Scientist: The target is a membrane-bound proton-translocating pyrophosphatase from Oceanicaulis, possibly just one domain of it. The site mixes greasy and aromatic side chains with charges and exposed backbone. How does a 78-residue minibinder cover the oily parts while satisfying the polar ones?

Target sequence: MREFGEDETCPRNVDVPSIVVPVESHHYLYGYAFVTPRICLARGVSETRFIERLHFMVDVMVRSAHRHPFHMDDQGVIDREATREVLLSALGEVVDPAQIERLDLLGSDIRPMN

Starting binder: SRRRIRLRRTRVDTTENPDGSLTRTFTLDLAPSEEEQAEEIAEIIMEGAEEQIRLGFVIAIIVKNRAGEVVRTKTAPR

Structure prediction before any mutation:
């Protein structure tokens, strides 16, 4: 069993404060997912200087997620990958994209609307 | 059964405050029959923003009726 915190492909990372991502089903709001975006830093990137832009990164991801939510299909399966790619592209608007090796969206808590 | 809400009835905007901090404003344009859902959305947004508020964001939620009148405002930090 792998240990917690073991991330062999993302040894240097920044966890962004948790955001809510809308989950859309058939053009209606199903609920919200609570996710922690994890940014894997490219080689040689200073973490300290990178996080100086954290406010702008959080903001652009929240705004982008509301335009490009997670989509749930007829079988209840949620496609997170399209949104992850959009959020990664959005990050490139506020930081140099070459500084980011990968974006992971951690967390799976879904709060459905009552 | 409850009425379903389209995501497009939520807008998200950001403004810079005079002190340099950022306010993120969620505007919910909902019908009277959707007011309980608006409260639920507001609660979820505020719960999900706890870490962001500690980071220095101001979070505002504005609920409007169909006449465009603000019927509720919620802001954090208070």
């Amino acid at each position: 069993m792998r240990e917690f915190g073991e991330d062999e492909t993302c040894p240097r990372n920044v966890d962004v404060p948790s955001i809510v991502v809308p989950v859309e089903s058939h053009h209606y709001l199903y609920g919200y997912a609570f996710v922690t975006p994890r940014i894997c830093l490219a080689r040689g990137v200073s973490e300290t200087r990178f996080i100086e832009r954290l406010h702008f990164m959080v903001d652009v991801m929240v705004r982008s997620a509301h335009r490009h939510p997670f989509h749930m299909d007829d079988q209840g399966v949620i496609d997170r990958e399209a949104t992850r790619e959009v959020l990664l592209s959005a990050l490139g608007e506020v930081v140099d994209p070459a500084q980011i090796e990968r974006l992971d969206l951690l967390g799976s808590d879904i709060r459905p609307m009552n | 059964s409850r009425r379903r809400i389209r995501l497009r009835r939520t807008r998200v905007d950001t403004t810079e405050n005079p002190d340099g901090s950022l306010t993120r404003t969620f505007t919910l344009d909902l019908a009277p029959s959707e007011e309980e859902q608006a409260e639920e959305i507001a609660e979820i947004i505020m719960e999900g923003a706890e870490e962001q508020i500690r980071l220095g964001f101001v979070i505002a939620i504005i609920v409007k009726n169909r006449a465009g009148e603000v019927v509720r405002t919620k802001t954090a930090p208070r």

Colleague: Each mutant is compared with the current lead, initially that starting binder. All structures and binding outcomes here are computed predictions, not measurements.

Scientist: Binder R24, on the second strand, forms a salt bridge with target D59 and rests on V62. Is R24->M a tighter or a looser binder?

Colleague: Looser, by prediction. Methionine lies against target V58 and V62 but cannot pair with D59, which probably explains the loss.

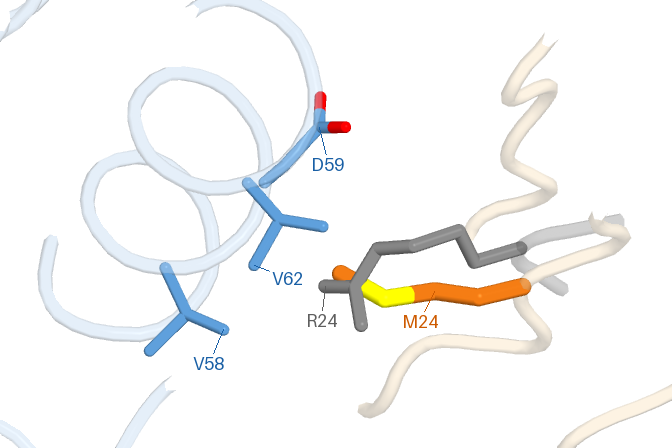
R24->M near target V58, D59 and V62, with the old side chain gray, the new one orange and target residues blue. In every panel, a dashed line is a polar contact in that particular model; the description keeps to bonds found in a majority of the models.

Scientist: Binder loop residue L7 touches target P22 and P69, while binder D29 has no steady contact. Is L7->Y/D29->V likely to reinforce the interaction?

Colleague: Yes, likely reinforced, and this becomes the current lead. Y7 keeps both prolines, adds target E24, Y28 and L29, and hydrogen-bonds to the backbones of H27 and H66. Binder V29 stays off the interface, so tyrosine is the plausible cause, though the two are not separated.

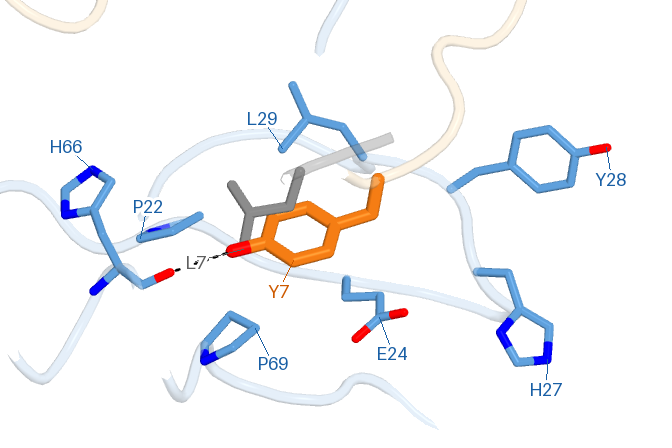
L7->Y among target P22, E24, H27, Y28, L29, H66 and P69.

Scientist: Besides that tyrosine, binder R9 leans on target R67, and binder L22 on target H55. With Y7->K/R9->S/L22->Q, would binding remain the same?

Colleague: No, it is predicted to fall sharply. K7 only grazes target E24 and S9 makes no steady contact, although Q22 hydrogen-bonds to H55. Losing the ring's many contacts is my main suspect among the three changes.

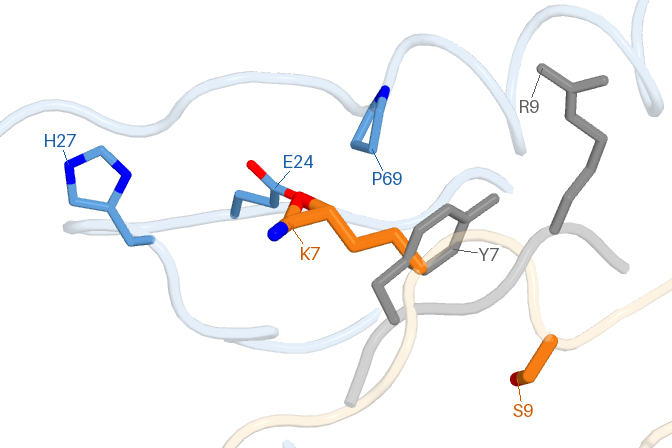
Y7->K and R9->S with target E24, H27 and P69, the old binder overlaid on the new pose.

Scientist: Binder T10, in the same loop, sits against target H66. Should I prioritize T10->V?

Colleague: No, predicted binding drops a long way. Valine still touches H66, but binder I5 loses its backbone hydrogen bond with target L29. The side chains are nearly the same shape, so the hydroxyl may help hold the loop in position.

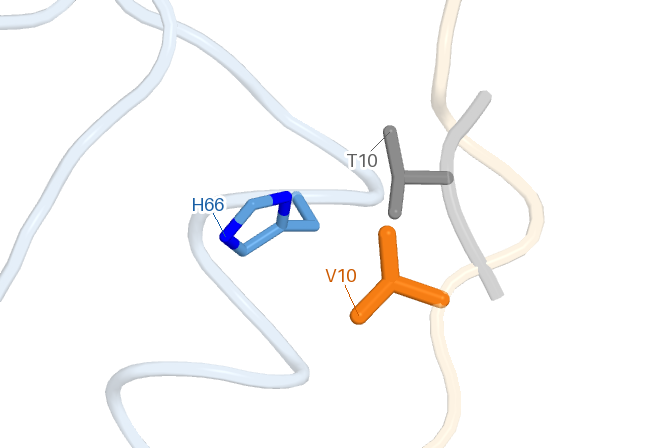
T10->V beside target H66.

Scientist: Could R9->P, replacing the binder arginine that lies on target R67, cost some grip?

Colleague: No, the modelled grip tightens, and this is now the current lead. Proline only brushes target H66, but binder T10 gains a hydrogen bond to that histidine. Proline may stiffen the loop, and it removes a positive charge next to R67.

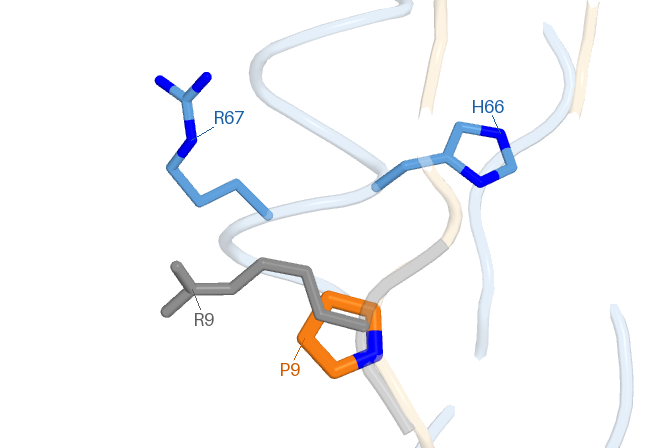
R9->P near target H66 and R67.

Scientist: Binder R2 grazes target N114, and G48, in the binder's helix, lies just within reach of target S18, I19, V20 and F34. Does R2->Q/G48->Q improve complementarity?

Colleague: No, predicted binding is far worse, with no reliable docked arrangement. Glycine probably lets the helix approach where a side chain would collide, though R2->Q could contribute.

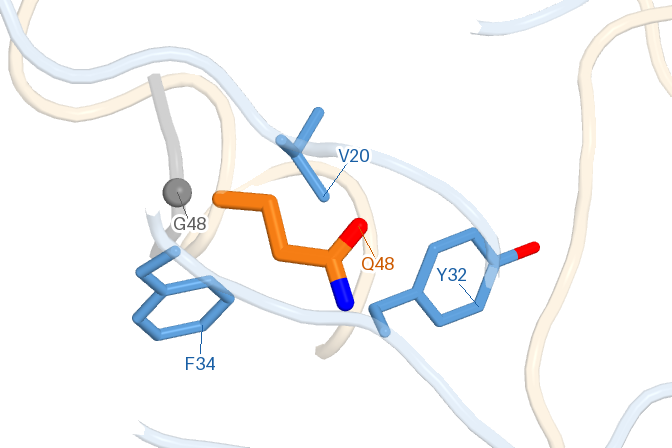
G48->Q overlaid on the earlier pose, with target V20, Y32 and F34.

Scientist: Binder I5 pairs backbones with target L29. On the helix, I44 contacts target Y32, F34 and R111, while E47 touches F34 and forms a salt bridge with R111. Is I5->F/I44->D/E47->W tighter or looser?

Colleague: Much looser in the prediction, which finds no convincing complex. Pressing aspartate against aromatic rings and removing the salt bridge both look costly, but I cannot apportion the blame.

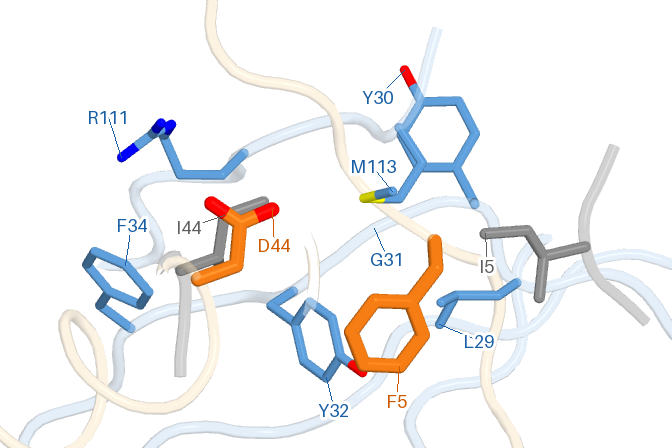
I5->F and I44->D overlaid on the earlier pose, with target L29, Y32, F34, R111 and M113.

Scientist: Also on the binder's helix, E40 touches target M113, I41 touches Y32 and M113, and A49 has no steady partner. Is E40->Q/I41->L/A49->S likely to reinforce the interaction?

Colleague: Yes, likely reinforced, and the current lead takes all three. Q40 keeps M113, L41 contacts target L29 and M113, and S49 skims V20. Binder F57 also gains target P17, L54 and V58. The helix may sit better, but no single substitution can claim the credit.

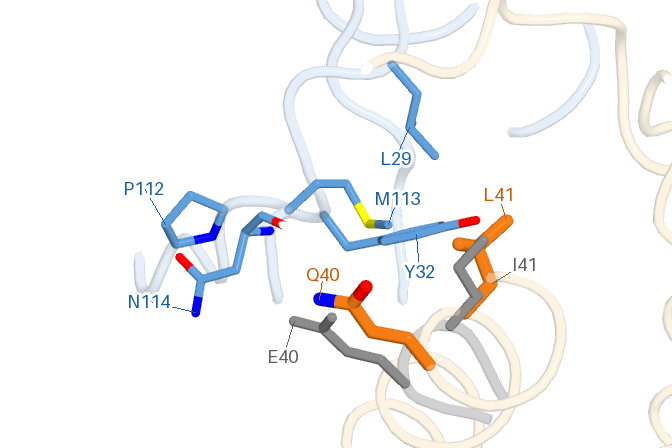
I41->L and E40->Q near target L29, Y32, P112, M113 and N114.

Scientist: Binder R6 lies on target Y28. If R6->L were the only difference, would binding remain the same?

Colleague: Yes, it is expected to stay about the same, so the current lead keeps arginine. Leucine touches target H27 and Y28, suggesting that the charge matters little here.

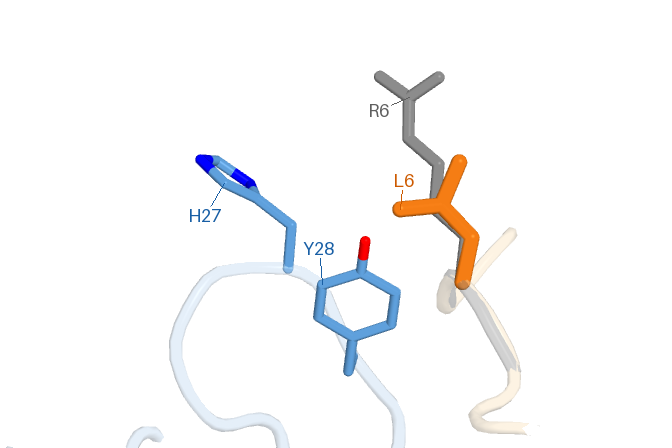
R6->L beside target H27 and Y28.

Scientist: Binder F26, on the second strand, contacts target V20, V62 and H66. Should I prioritize F26->A?

Colleague: No, computed binding falls. Alanine holds none of those contacts, and presumably leaves a gap where the ring covered two valines.

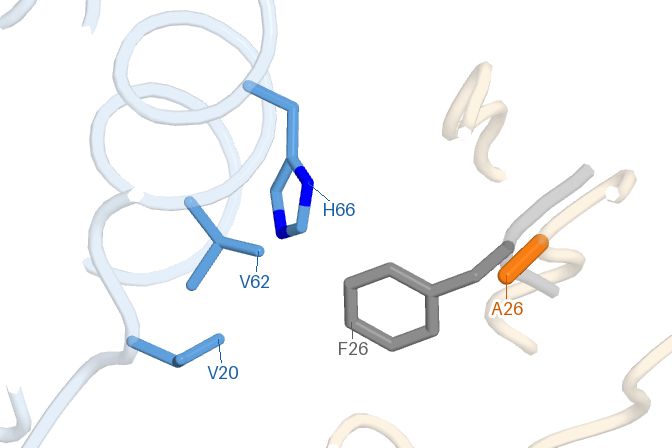
F26->A with target V20, V62 and H66.

Scientist: Binder Y7 contacts target P22, E24, L29 and P69 and bonds to the H27 and H66 backbones. Binder V12 rests on target R63 and H66. Could Y7->M/V12->A cost some grip?

Colleague: Yes, the predicted grip loosens greatly. A12 keeps both partners, while M7 has no steady contact. That points to the missing ring, since being greasy seems insufficient, though the smaller alanine may contribute.

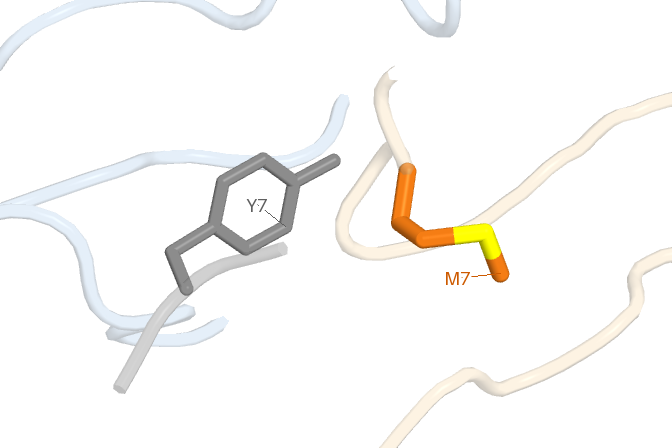
Y7->M, with the old binder overlaid on the new pose and no target residue near enough to draw.

Scientist: Does Y7->W, in that same spot between target P22 and P69, improve complementarity?

Colleague: No, modelled binding is essentially unchanged, and tyrosine stays. Tryptophan keeps the packing and the H27 backbone bond and adds target Y28. It touches H66 without the hydrogen bond, so a broad ring apparently can do without the hydroxyl.

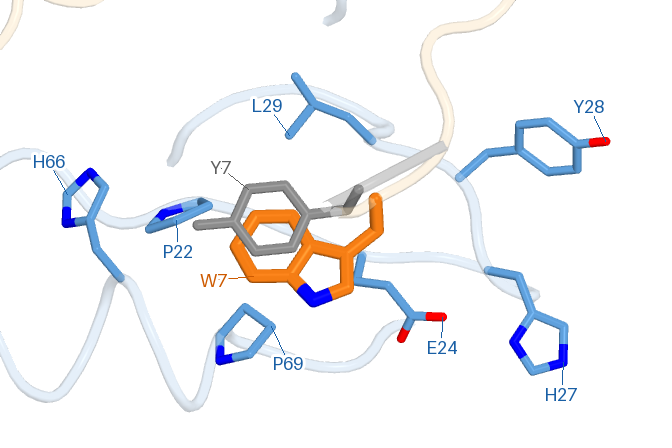
Y7->W among target P22, E24, H27, Y28, L29, H66 and P69.

Scientist: Binder R6 touches target Y28, E47 pairs with R111, and G48 lies close to S18, I19, V20 and F34. Is R6->V/E47->Q/G48->I tighter or looser?

Colleague: Far looser, by prediction, and no trustworthy pose emerges. Both mutants with a side chain at binder position 48 behave this way, consistent with crowding, but this one also gives up the charge facing R111.

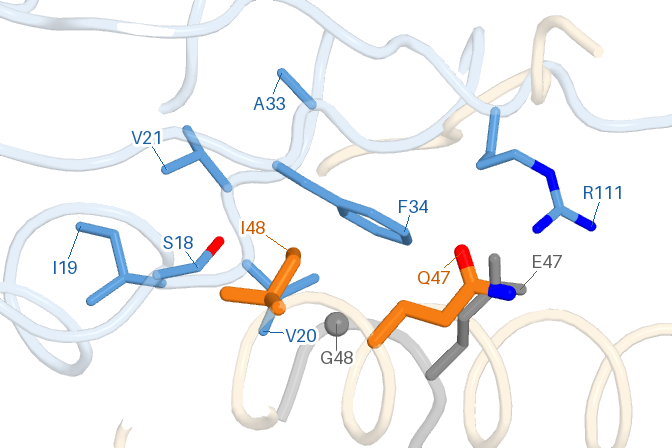
G48->I and E47->Q overlaid on the earlier pose, with target S18, I19, V20, F34 and R111.

Scientist: Binder R24 now only brushes target V58, D59 and V62, while L41 contacts target L29 and M113. Is R24->K/L41->I likely to reinforce the interaction?

Colleague: No, likely undermined badly, with no dependable placement of the binder. The contacts do not explain it: lysine keeps the charge, and isoleucine occupied position 41 in earlier leads.

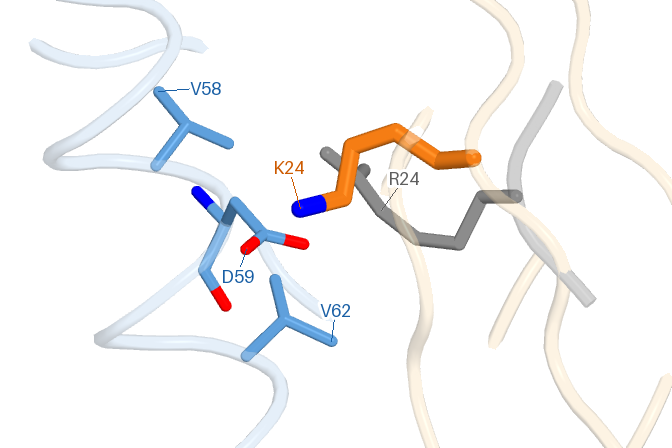
R24->K overlaid on the earlier pose, with target V58, D59 and V62.

Scientist: Binder E47 meets target F34 and R111, and Q52 touches target P17 and hydrogen-bonds to the S18 backbone. With E47->S/Q52->S, would binding remain the same?

Colleague: No, a large decrease is predicted. S47 keeps F34 without the salt bridge, and S52 merely grazes target V58. Serine looks too short for either polar link, though their separate costs are unknown.

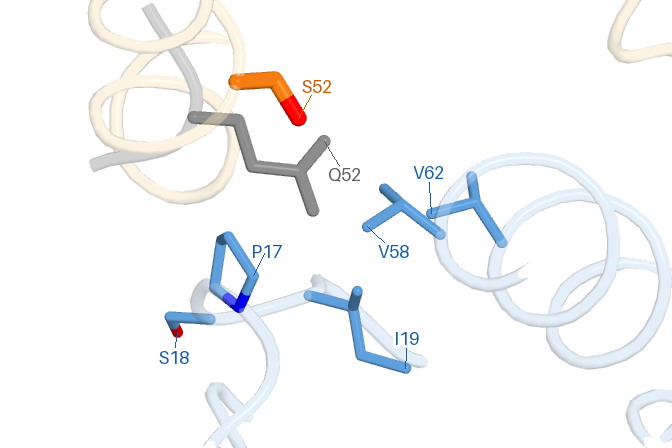
Q52->S near target P17, S18, I19, V58 and V62.

Scientist: Should I prioritize Y7->N, replacing the binder ring that spans target P22, E24, L29 and P69?

Colleague: No, predicted binding falls. Asparagine hydrogen-bonds to target E24, touches Y28 and L29, and keeps the H27 backbone bond. It loses both prolines and the H66 bond, so the new polar contact apparently cannot replace the ring's reach.

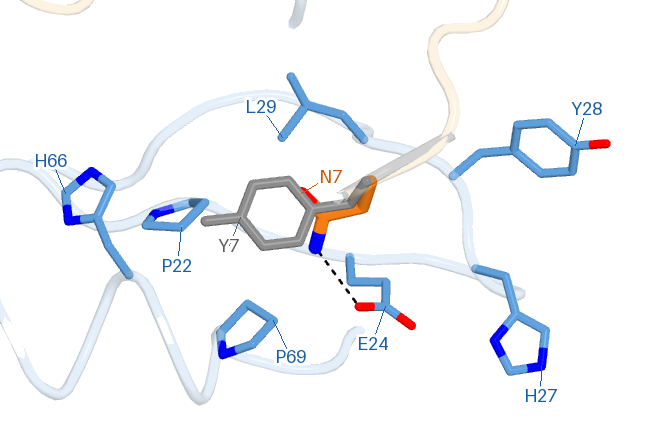
Y7->N among target P22, E24, H27, Y28, L29, H66 and P69.

Scientist: Binder I44 covers target Y32, F34 and R111, and E47 meets the last two. Could I44->V/E47->F cost some grip?

Colleague: Yes, the computed grip loosens. V44 no longer reaches F34, and F47 touches it but cannot form the salt bridge. Either loss could be responsible.

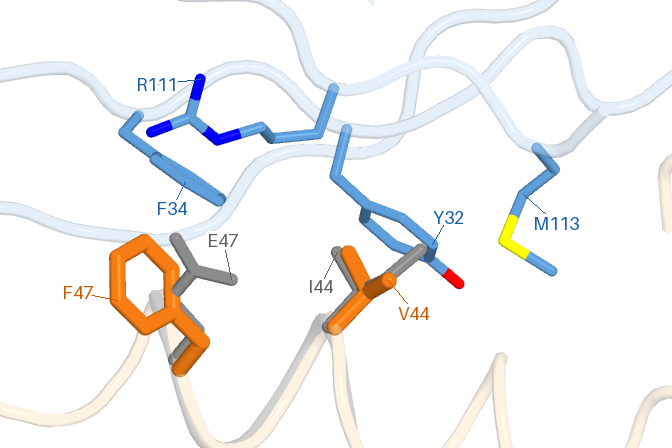
I44->V and E47->F with target Y32, F34, R111 and M113.

Scientist: Binder L22, on the second strand, touches target H55. Does L22->A improve complementarity?

Colleague: No, predicted binding hardly moves, and leucine stays. Alanine drops the H55 contact, which therefore seems to contribute little.

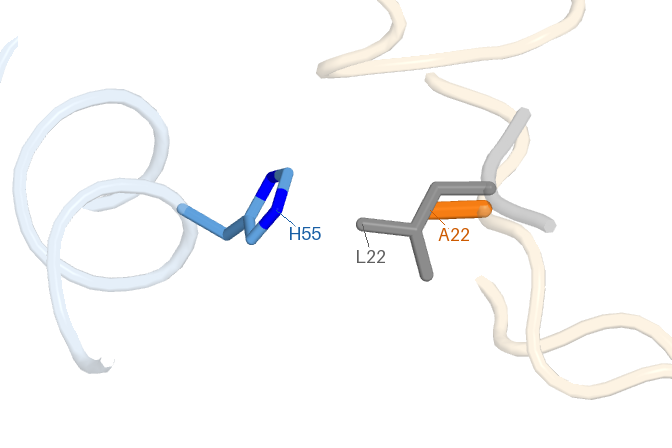
L22->A beside target H55.

Scientist: Binder V12, on the first strand, rests on target R63 and H66. Is V12->I tighter or looser?

Colleague: Neither; predicted affinity roughly matches the current lead, which keeps valine. Isoleucine adds target V62 and a hydrogen bond from its backbone to R63. Binder L41 and F57 lose some contacts, perhaps cancelling the gain.

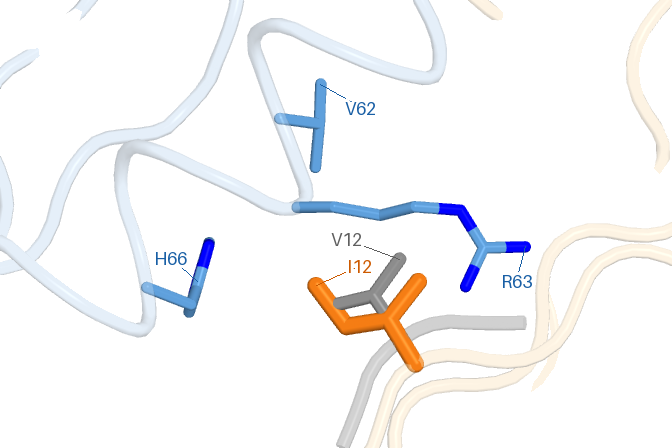
V12->I with target V62, R63 and H66.

Scientist: Which design comes out best overall?

Colleague: The one carrying L7->Y/R9->P/D29->V/E40->Q/I41->L/A49->S. It is predicted to bind far better than the starting binder, and its interface is modelled with confidence.

Final binder: SRRRIRYRPTRVDTTENPDGSLTRTFTLVLAPSEEEQAEQLAEIIMEGSEEQIRLGFVIAIIVKNRAGEVVRTKTAPR

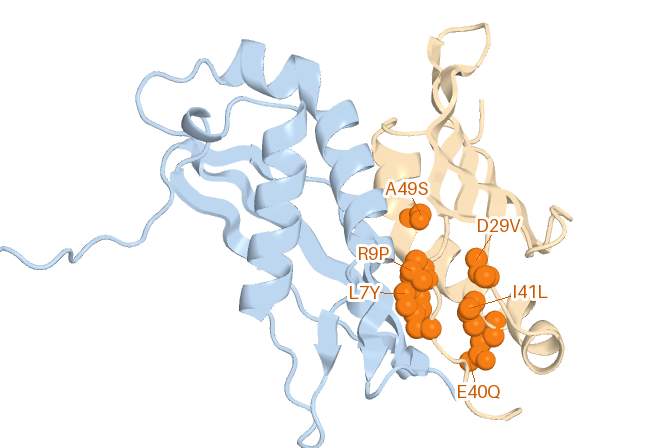
The whole final complex, with the target pale blue, the binder pale orange and side chains that differ from the start as orange spheres.

Scientist: So what does this target want from a binder?

Colleague: In the binder's loop, the predictions favor tyrosine or tryptophan at position 7, spanning target P22 and P69. They also favor proline at 9 and threonine at 10, with I5 pairing backbones with target L29. On the strands, they favor a bulky hydrophobic residue like F26 over target V20 and V62, and arginine at 24 near D59. Positions 6, 12 and 22 tolerate the single changes tried.

Along the helix, the evidence comes from combined substitutions and is less certain. It favors hydrophobic L41 and I44 against target L29, M113, Y32 and F34, an acid at 47 for target R111, glycine at 48, and a long polar side chain at 52 for the S18 backbone. The changes to avoid are losing the ring at 7 or 26, removing the hydroxyl at 10, adding bulk at 48, and giving up the charge pairs with target D59 and R111.